# A nanobody on the surface of ClpS

The surface this nanobody covers combines two helices with neighbouring loops, offering a mix of hydrophobic side chains, polar groups and charges. It belongs to the ATP-dependent Clp protease adapter protein ClpS from Verrucomicrobiota.

Target sequence: MTSSSTQSQEKQKVRTATPWSVIVYDDPVNLMAYVTMVLIKIFGYNKSKAETLMLEIHNAGKSIVWAGEKEKAELYVQQLHSYQLQASLEKAD

Starting nanobody: QLQLVESGGGLVQAGGSMRLSCAASRNVIDYIMGWHRQAPGKQRELVAKIYRSRTFYADSVKGRFTISRDNTKNTVYLQMNSLKVEDTAVYYCAAVNQNSGEQYWGQGTQVTVSS

The predicted pose of the binder on its target:
Amino acid sequence: MTSSSTQSQEKQKVRTATPWSVIVYDDPVNLMAYVTMVLIKIFGYNKSKAETLMLEIHNAGKSIVWAGEKEKAELYVQQLHSYQLQASLEKAD
Amino acid sequence: QLQLVESGGGLVQAGGSMRLSCAASRNVIDYIMGWHRQAPGKQRELVAKIYRSRTFYADSVKGRFTISRDNTKNTVYLQMNSLKVEDTAVYYCAAVNQNSGEQYWGQGTQVTVSS
């Protein structure tokens, strides 16, 4: 994946720079199959992972669908909103 | 293929009301219709959406804004009451087909709420 130096920086970067979660919330408007399709389109997840997240959204009312750096998390929230999903950004613990 | 045209924006004093309209070029009964807004320096956010009789509102507008549709006019409305300066934004109408994910967007209409 990367050189030794790059791996060290990315490991540190990931631990220090993954403070943000992208959360999708359940809502009464979107069909379940639609939510699954959007997760595949935005995140490139396989169907099984996207369905697992969709079911968590439906059953628990929300799910963390992605985590990482703030700027990218903001872009994902914007994309989710463009597909008319309820989404927010939350600082991860 | 599907065109959406917003109207009704303008200048309004805080505490006032305004109704936005989104005229679609053809029938949109099978689309999720939504209103989004983008304030200066902020990301665009979903404000409200409607599919058939089902509606959803962002927490920031709940109780103040009402989305509705008139299928005979292919038009979606956003009634905005008790407006706050924070509601100042360009408001966009959007349509999404739930089967294909196809999205259509209007050009936006400016809403400015003065104190």

Structures and outcomes here are computed, not measured: each change in binding reflects how a structure prediction model rates that variant's interface. Each candidate is built on and compared with the reference, the best design so far. Numbering is sequential along each chain, and mutations are always in the nanobody, whose binding loops are CDR1, CDR2 and CDR3.

## Y51->K/R54->Q

Q: What does Y51->K/R54->Q, which moves a positive charge within CDR2, do?

A: Predicted affinity falls. In the reference, R54 lies against target P28 and V29 and hydrogen-bonds to the P28 backbone, while Y51 grazes V29. The candidate cannot be placed reliably, and the two mutations' effects cannot be separated.

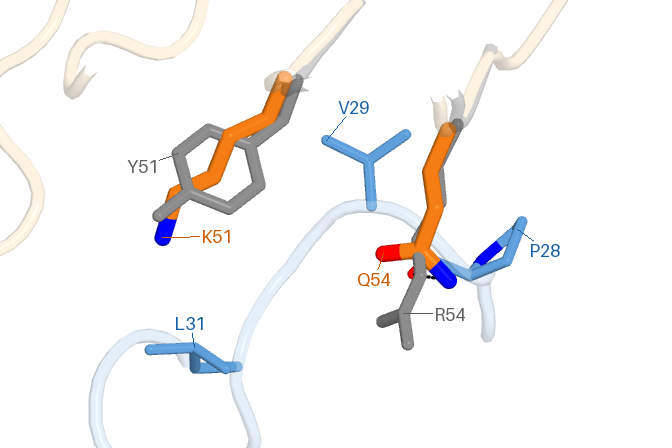
Y51->K/R54->Q near target P28, V29 and L31, with old side chains gray, new ones orange and target residues blue. Dashes in these pictures mark polar contacts in a single prediction; a bond that most other predictions lack is treated as absent in the text.

## V96->G

Q: How does V96->G, removing a CDR3 side chain, fare?

A: Predicted binding is far weaker. V96 rests against target Y34 and Q84, and with glycine no convincing complex emerges. Losing the valine probably leaves a gap and loosens the loop.

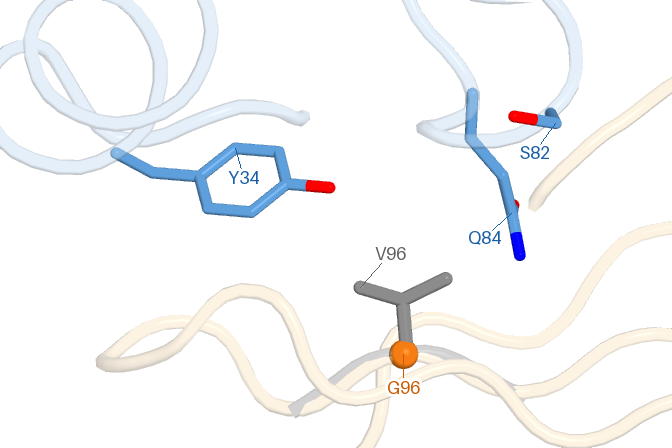
V96->G, overlaid on the reference pose, near target Y34, S82 and Q84.

## F56->S

Q: What happens when F56->S trades a CDR2 ring for a small hydroxyl side chain?

A: Predicted affinity rises, and this candidate becomes the reference. F56 contacts target D27, P28 and Q86; serine keeps D27 and hydrogen-bonds to Q86. In the nanobody framework, H36 gains a hydrogen bond to target Q84, and L46 meets target H81. Removing the ring may let the framework settle closer.

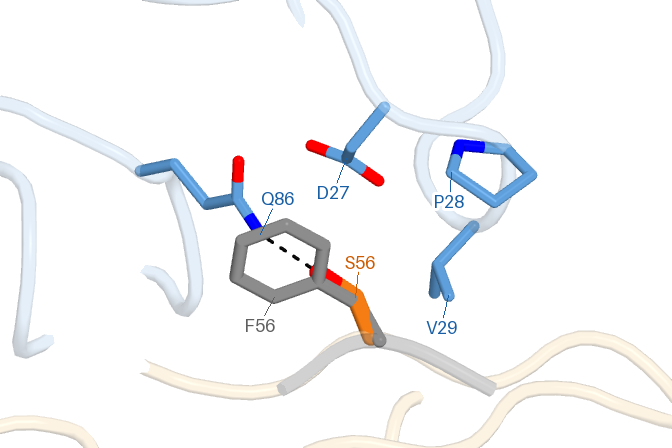
F56->S beside target D27, P28, V29 and Q86.

## T55->R/S56->N

Q: Does T55->R/S56->N, enlarging two CDR2 neighbours, make a difference?

A: Predicted affinity is about the same, so the reference stays. Position 55 only skims target P28 and V29 either way. N56 keeps serine's contacts and adds target P28, while nanobody A94 loses a backbone hydrogen bond to target Q84. These changes may offset each other.

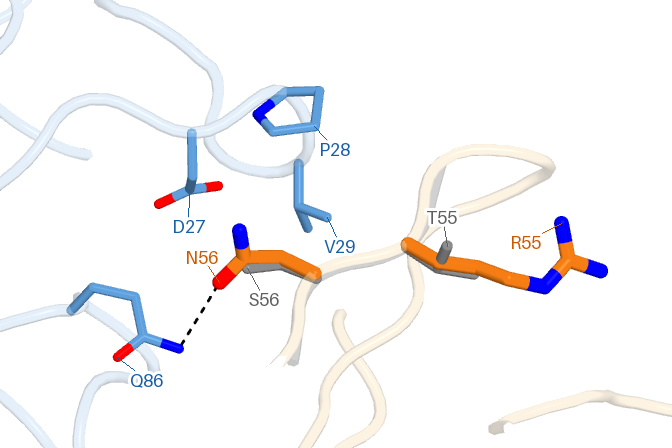
T55->R/S56->N beside target D27, P28, V29 and Q86.

## Q103->H

Q: What comes of Q103->H, an amide-to-ring swap in CDR3?

A: Predicted affinity decreases. Both residues sit against target S82 and Y83, but glutamine hydrogen-bonds to the S82 side chain and histidine to its backbone. The flexible amide may suit that hydroxyl better than a rigid ring does.

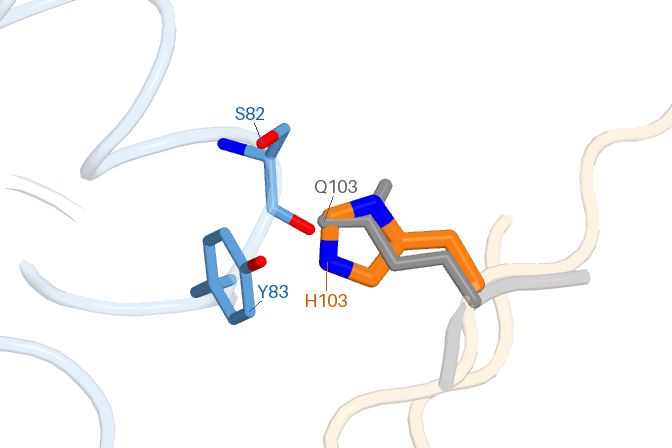
Q103->H beside target S82 and Y83.

## K49->Y

Q: How does CDR2 respond to K49->Y, which replaces a charge with an aromatic ring?

A: Predicted affinity falls sharply. K49 forms a salt bridge with target D27, hydrogen-bonds to N30 and the Q84 backbone, and leans on V29 and Q84. The tyrosine variant has no dependable pose, plausibly because a neutral ring cannot serve all of lysine's polar partners.

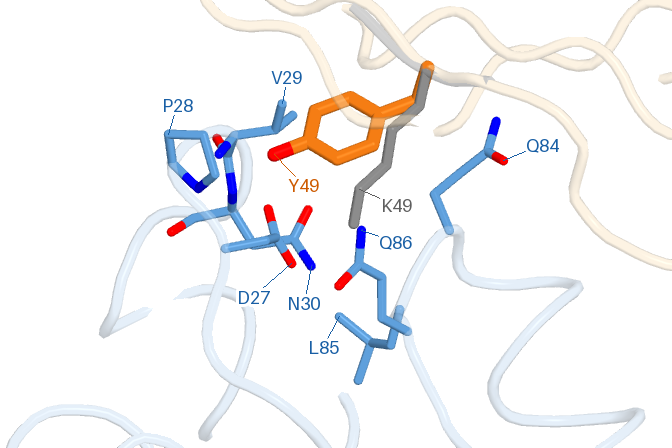
K49->Y, overlaid on the reference pose, near target D27, V29, N30 and Q84.

## I32->H/N97->L

Q: What is the effect of I32->H/N97->L, spanning CDR1 and CDR3?

A: The pair makes predicted binding much weaker. I32 nestles against target Y34 and Q84, its backbone hydrogen-bonding to Q84, whereas N97 hardly reaches Y34. The candidate's position on ClpS is uncertain. I32 has more contact to lose, but either mutation could be responsible.

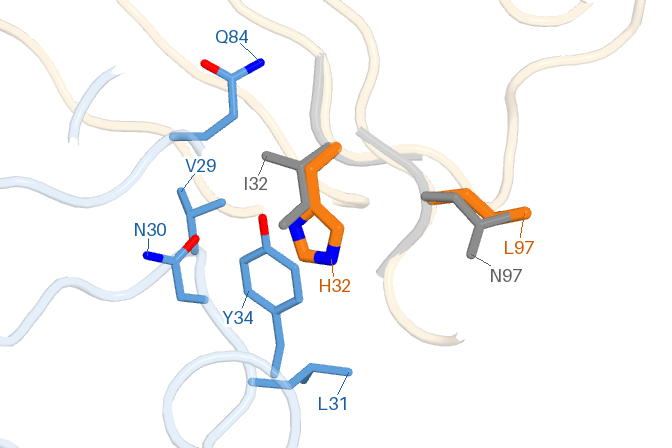
I32->H/N97->L, overlaid on the reference pose, near target L31, Y34 and Q84.

## N99->S

Q: Does N99->S, shortening a polar CDR3 residue, matter?

A: Predicted affinity holds steady, and the mutation is not kept. Either residue only brushes target M37. Elsewhere, nanobody L46 and K49 gain packing with target Q86 and D27 respectively, and S56 loses its hydrogen bond to Q86, with no evident net effect.

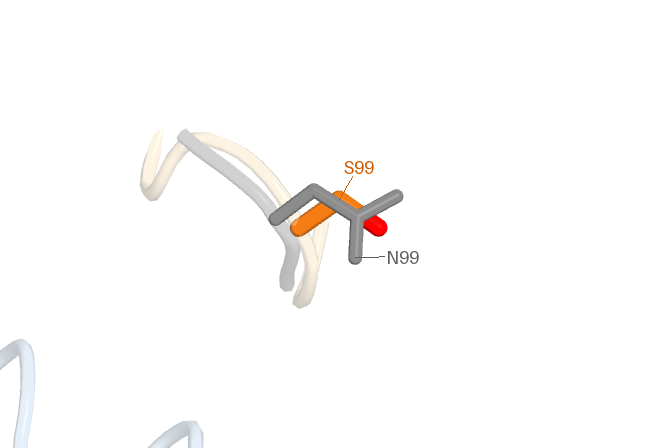
N99->S, with no target residue close enough to draw.

## Q98->V

Q: What follows from Q98->V, which puts a compact hydrophobic residue in CDR3?

A: Predicted affinity increases greatly, making this the new reference. Q98 touches target L31 and Y34. Valine keeps only L31, while nanobody L46 gains contact with target L85 and Q86. A nonpolar partner probably suits L31, and branching may steady the loop, though the contacts alone do not explain so large a gain.

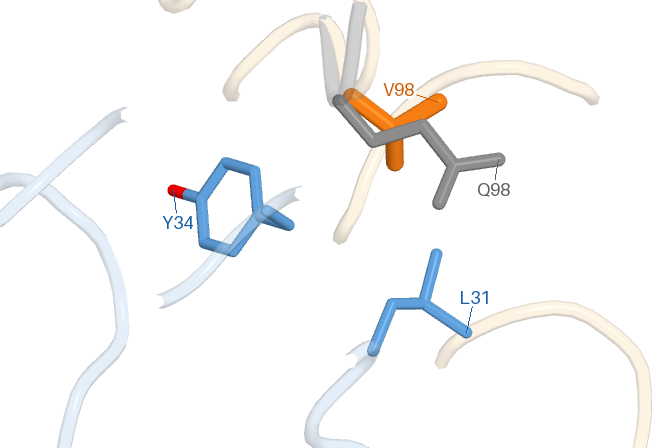
Q98->V beside target L31 and Y34.

## N99->S alongside V98

Q: How does N99->S behave with valine now next door?

A: Again, predicted binding is essentially unchanged. Position 99 remains at the fringe, scarcely meeting target M37, and the reference keeps its asparagine.

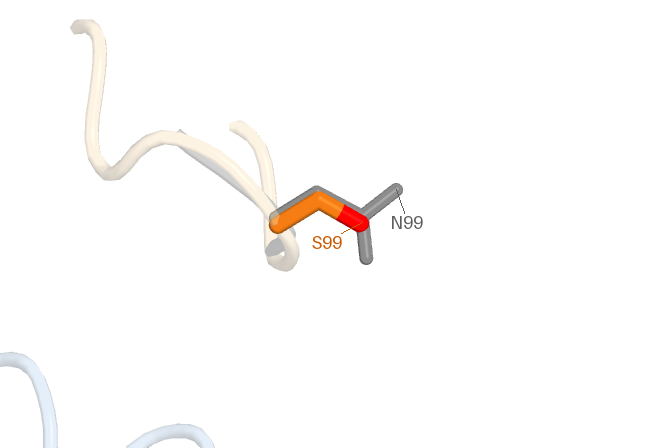
N99->S, with no target residue within drawing range.

## S56->F/Q103->F

Q: What does S56->F/Q103->F, adding rings to CDR2 and CDR3, bring?

A: A large decrease in predicted affinity. F56 adds target Q86 to serine's D27 contact. F103 still lies on target S82 and Y83 but loses the S82 hydrogen bond. Nanobody I32 and V98 gain contact with target V29 and Y34 respectively, yet in the framework Q43 leaves target Q78, and L46 leaves target H81 and Q84. Earlier candidates suggest that both mutations may contribute.

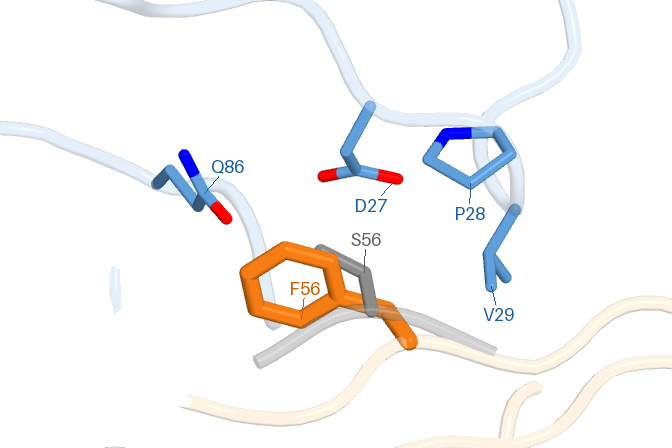
S56->F beside target D27, P28, V29 and Q86.

## Y57->T/G101->I

Q: How does Y57->T/G101->I, trimming CDR2 and enlarging CDR3, compare?

A: Predicted binding is stronger, and both mutations join the reference. Position 57 stays marginal to target Q86. G101 hardly touches ClpS, whereas isoleucine fits against target Y34, M37, K41 and Y83, although nanobody S100 loses a backbone hydrogen bond to K41. Covering this largely hydrophobic patch is a plausible explanation, but neither mutation is tested alone.

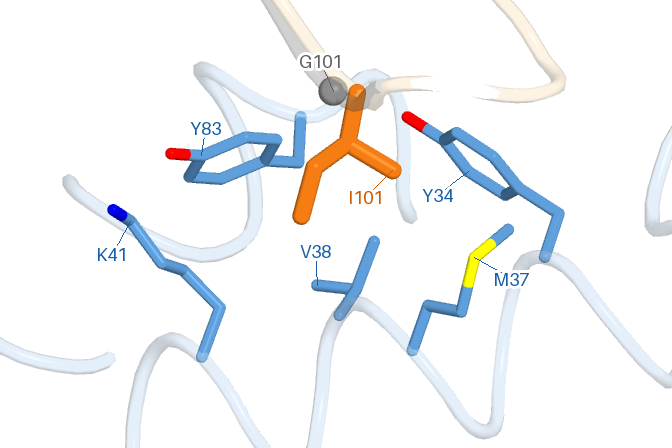
G101->I among target Y34, M37, V38, K41 and Y83.

## G34->Q/N99->D

Q: What happens with G34->Q/N99->D, adding a side chain to CDR1 and a charge to CDR3?

A: Predicted affinity falls steeply. In the reference, nanobody G34 just grazes target Q84, as N99 does target M37. No trustworthy complex is obtained for the candidate, so its contacts offer no explanation.

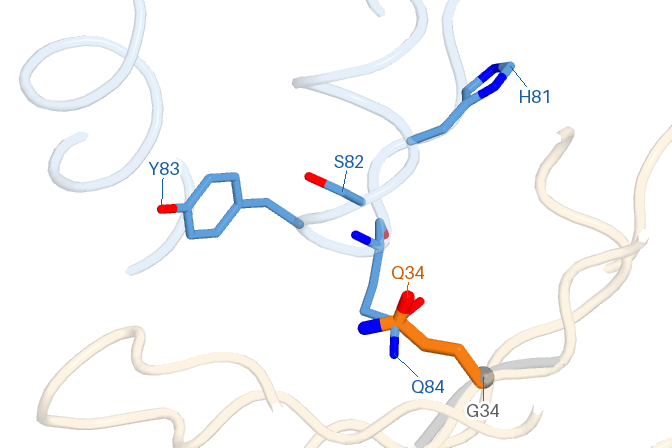
G34->Q, overlaid on the reference pose, near target H81, S82, Y83 and Q84.

## N99->D

Q: What does N99->D do alone?

A: Predicted affinity hardly moves, and the reference stands. Aspartate, like asparagine, has minimal contact with target M37. This points to G34->Q as the source of the previous loss, perhaps because glutamine finds no room beside target Q84.

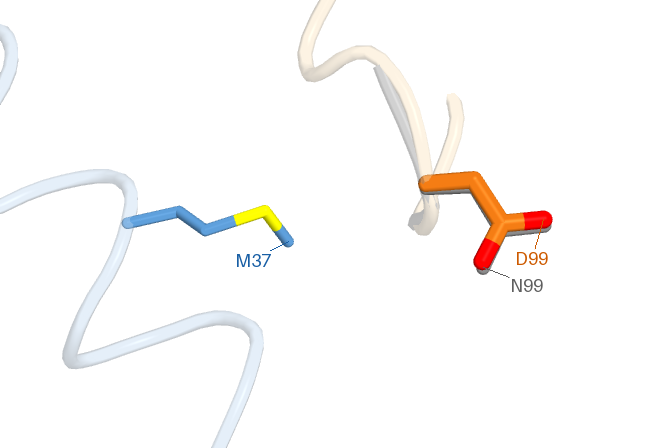
N99->D near target M37.

## I32->S/Q103->L

Q: How does I32->S/Q103->L, making CDR1 more polar and CDR3 less so, turn out?

A: Predicted binding is far weaker. Serine offers less surface than isoleucine to target Y34 and Q84, and leucine's side chain cannot reproduce glutamine's hydrogen bonds to target S82. Both losses could matter, but the candidate has no reliable pose to check this against.

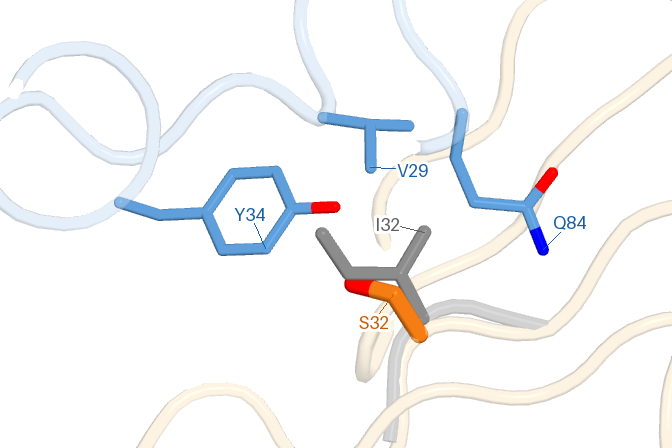
I32->S, overlaid on the reference pose, near target V29, Y34 and Q84.

## T55->Y

Q: What changes when T55->Y introduces a ring into CDR2?

A: Predicted affinity stays about level, so threonine remains. Despite its size, tyrosine only skims target P28 and V29, as threonine does. This side chain probably points away from the interface.

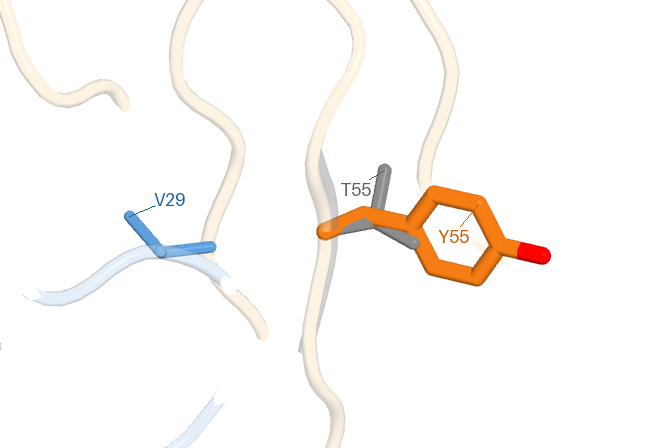
T55->Y near target V29.

## S56->Y

Q: And S56->Y, the same ring one position along?

A: Predicted affinity decreases. Tyrosine keeps serine's contact with target D27 and adds packing and a hydrogen bond with Q86. Nanobody G34 and Q43 gain hydrogen bonds too, and I101 reaches target V38. However, H36 loses its bond to target Q84, and L46 parts from target H81 and L85. As with phenylalanine, a ring here seems to shift how the framework sits.

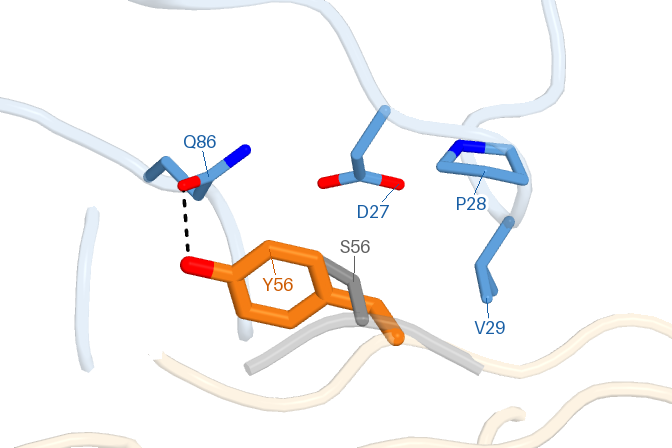
S56->Y beside target D27, P28, V29 and Q86.

## I32->R

Q: What results from I32->R, placing a long, charged residue in CDR1?

A: Predicted binding is weaker. Arginine retains isoleucine's contacts with target Y34 and Q84 and adds hydrogen bonds to the V29 and Q84 backbones. Yet nanobody H36 again loses its bond to target Q84, and L46 loses target H81 and L85. Accommodating arginine may cost more than its new bonds return.

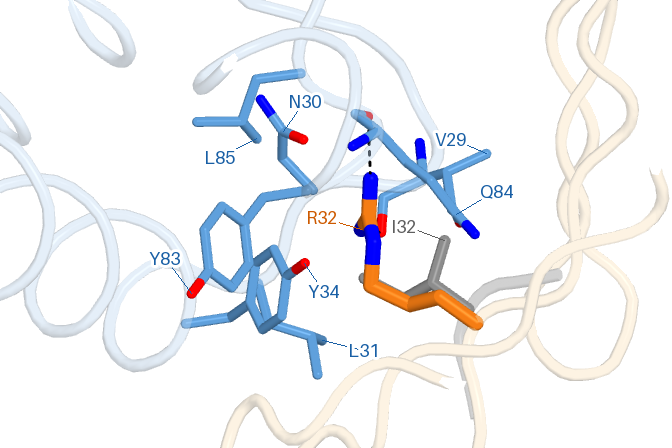
I32->R among target V29, Y34, Q84 and L85.

## The resulting design

The best design carries F56->S/Y57->T/Q98->V/G101->I. Its interface is modelled with confidence, and its predicted binding is far stronger than the starting nanobody's.

Final sequence: QLQLVESGGGLVQAGGSMRLSCAASRNVIDYIMGWHRQAPGKQRELVAKIYRSRTSTADSVKGRFTISRDNTKNTVYLQMNSLKVEDTAVYYCAAVNVNSIEQYWGQGTQVTVSS

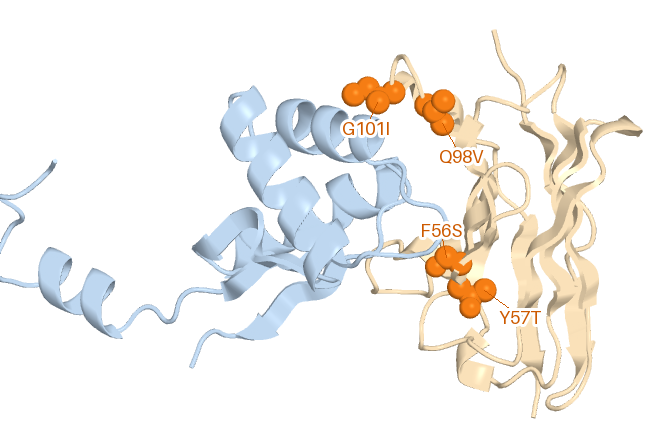
The final complex, with ClpS pale blue, the nanobody pale orange and side chains that differ from the start as orange spheres.

## What ClpS wants from a binder

The predictions favor an interface organized around target Q84. Nanobody K49 supplies a positive charge linking target D27, N30 and the Q84 backbone, while branched hydrophobic residues at 32 and 96 cover target Y34 and Q84. At 103, they favor glutamine, whose flexible amide can hydrogen-bond to target S82.

Around that core, they favor valine at 98 against target L31 and a modest polar residue at 56, where serine accompanies the framework contacts of H36 and L46. Isoleucine at 101 appears to suit the target's Y34, M37 and Y83 patch, though it is only tested together with T57. Nanobody positions 55 and 99 appear tolerant of change.

The predictions argue against aromatic rings at 49, 56 and 103, removing the side chain at 96, arginine at 32 and, probably, added bulk at nanobody G34. Extra hydrogen bonds are no guarantee of higher predicted affinity, particularly when framework contacts are lost along the way.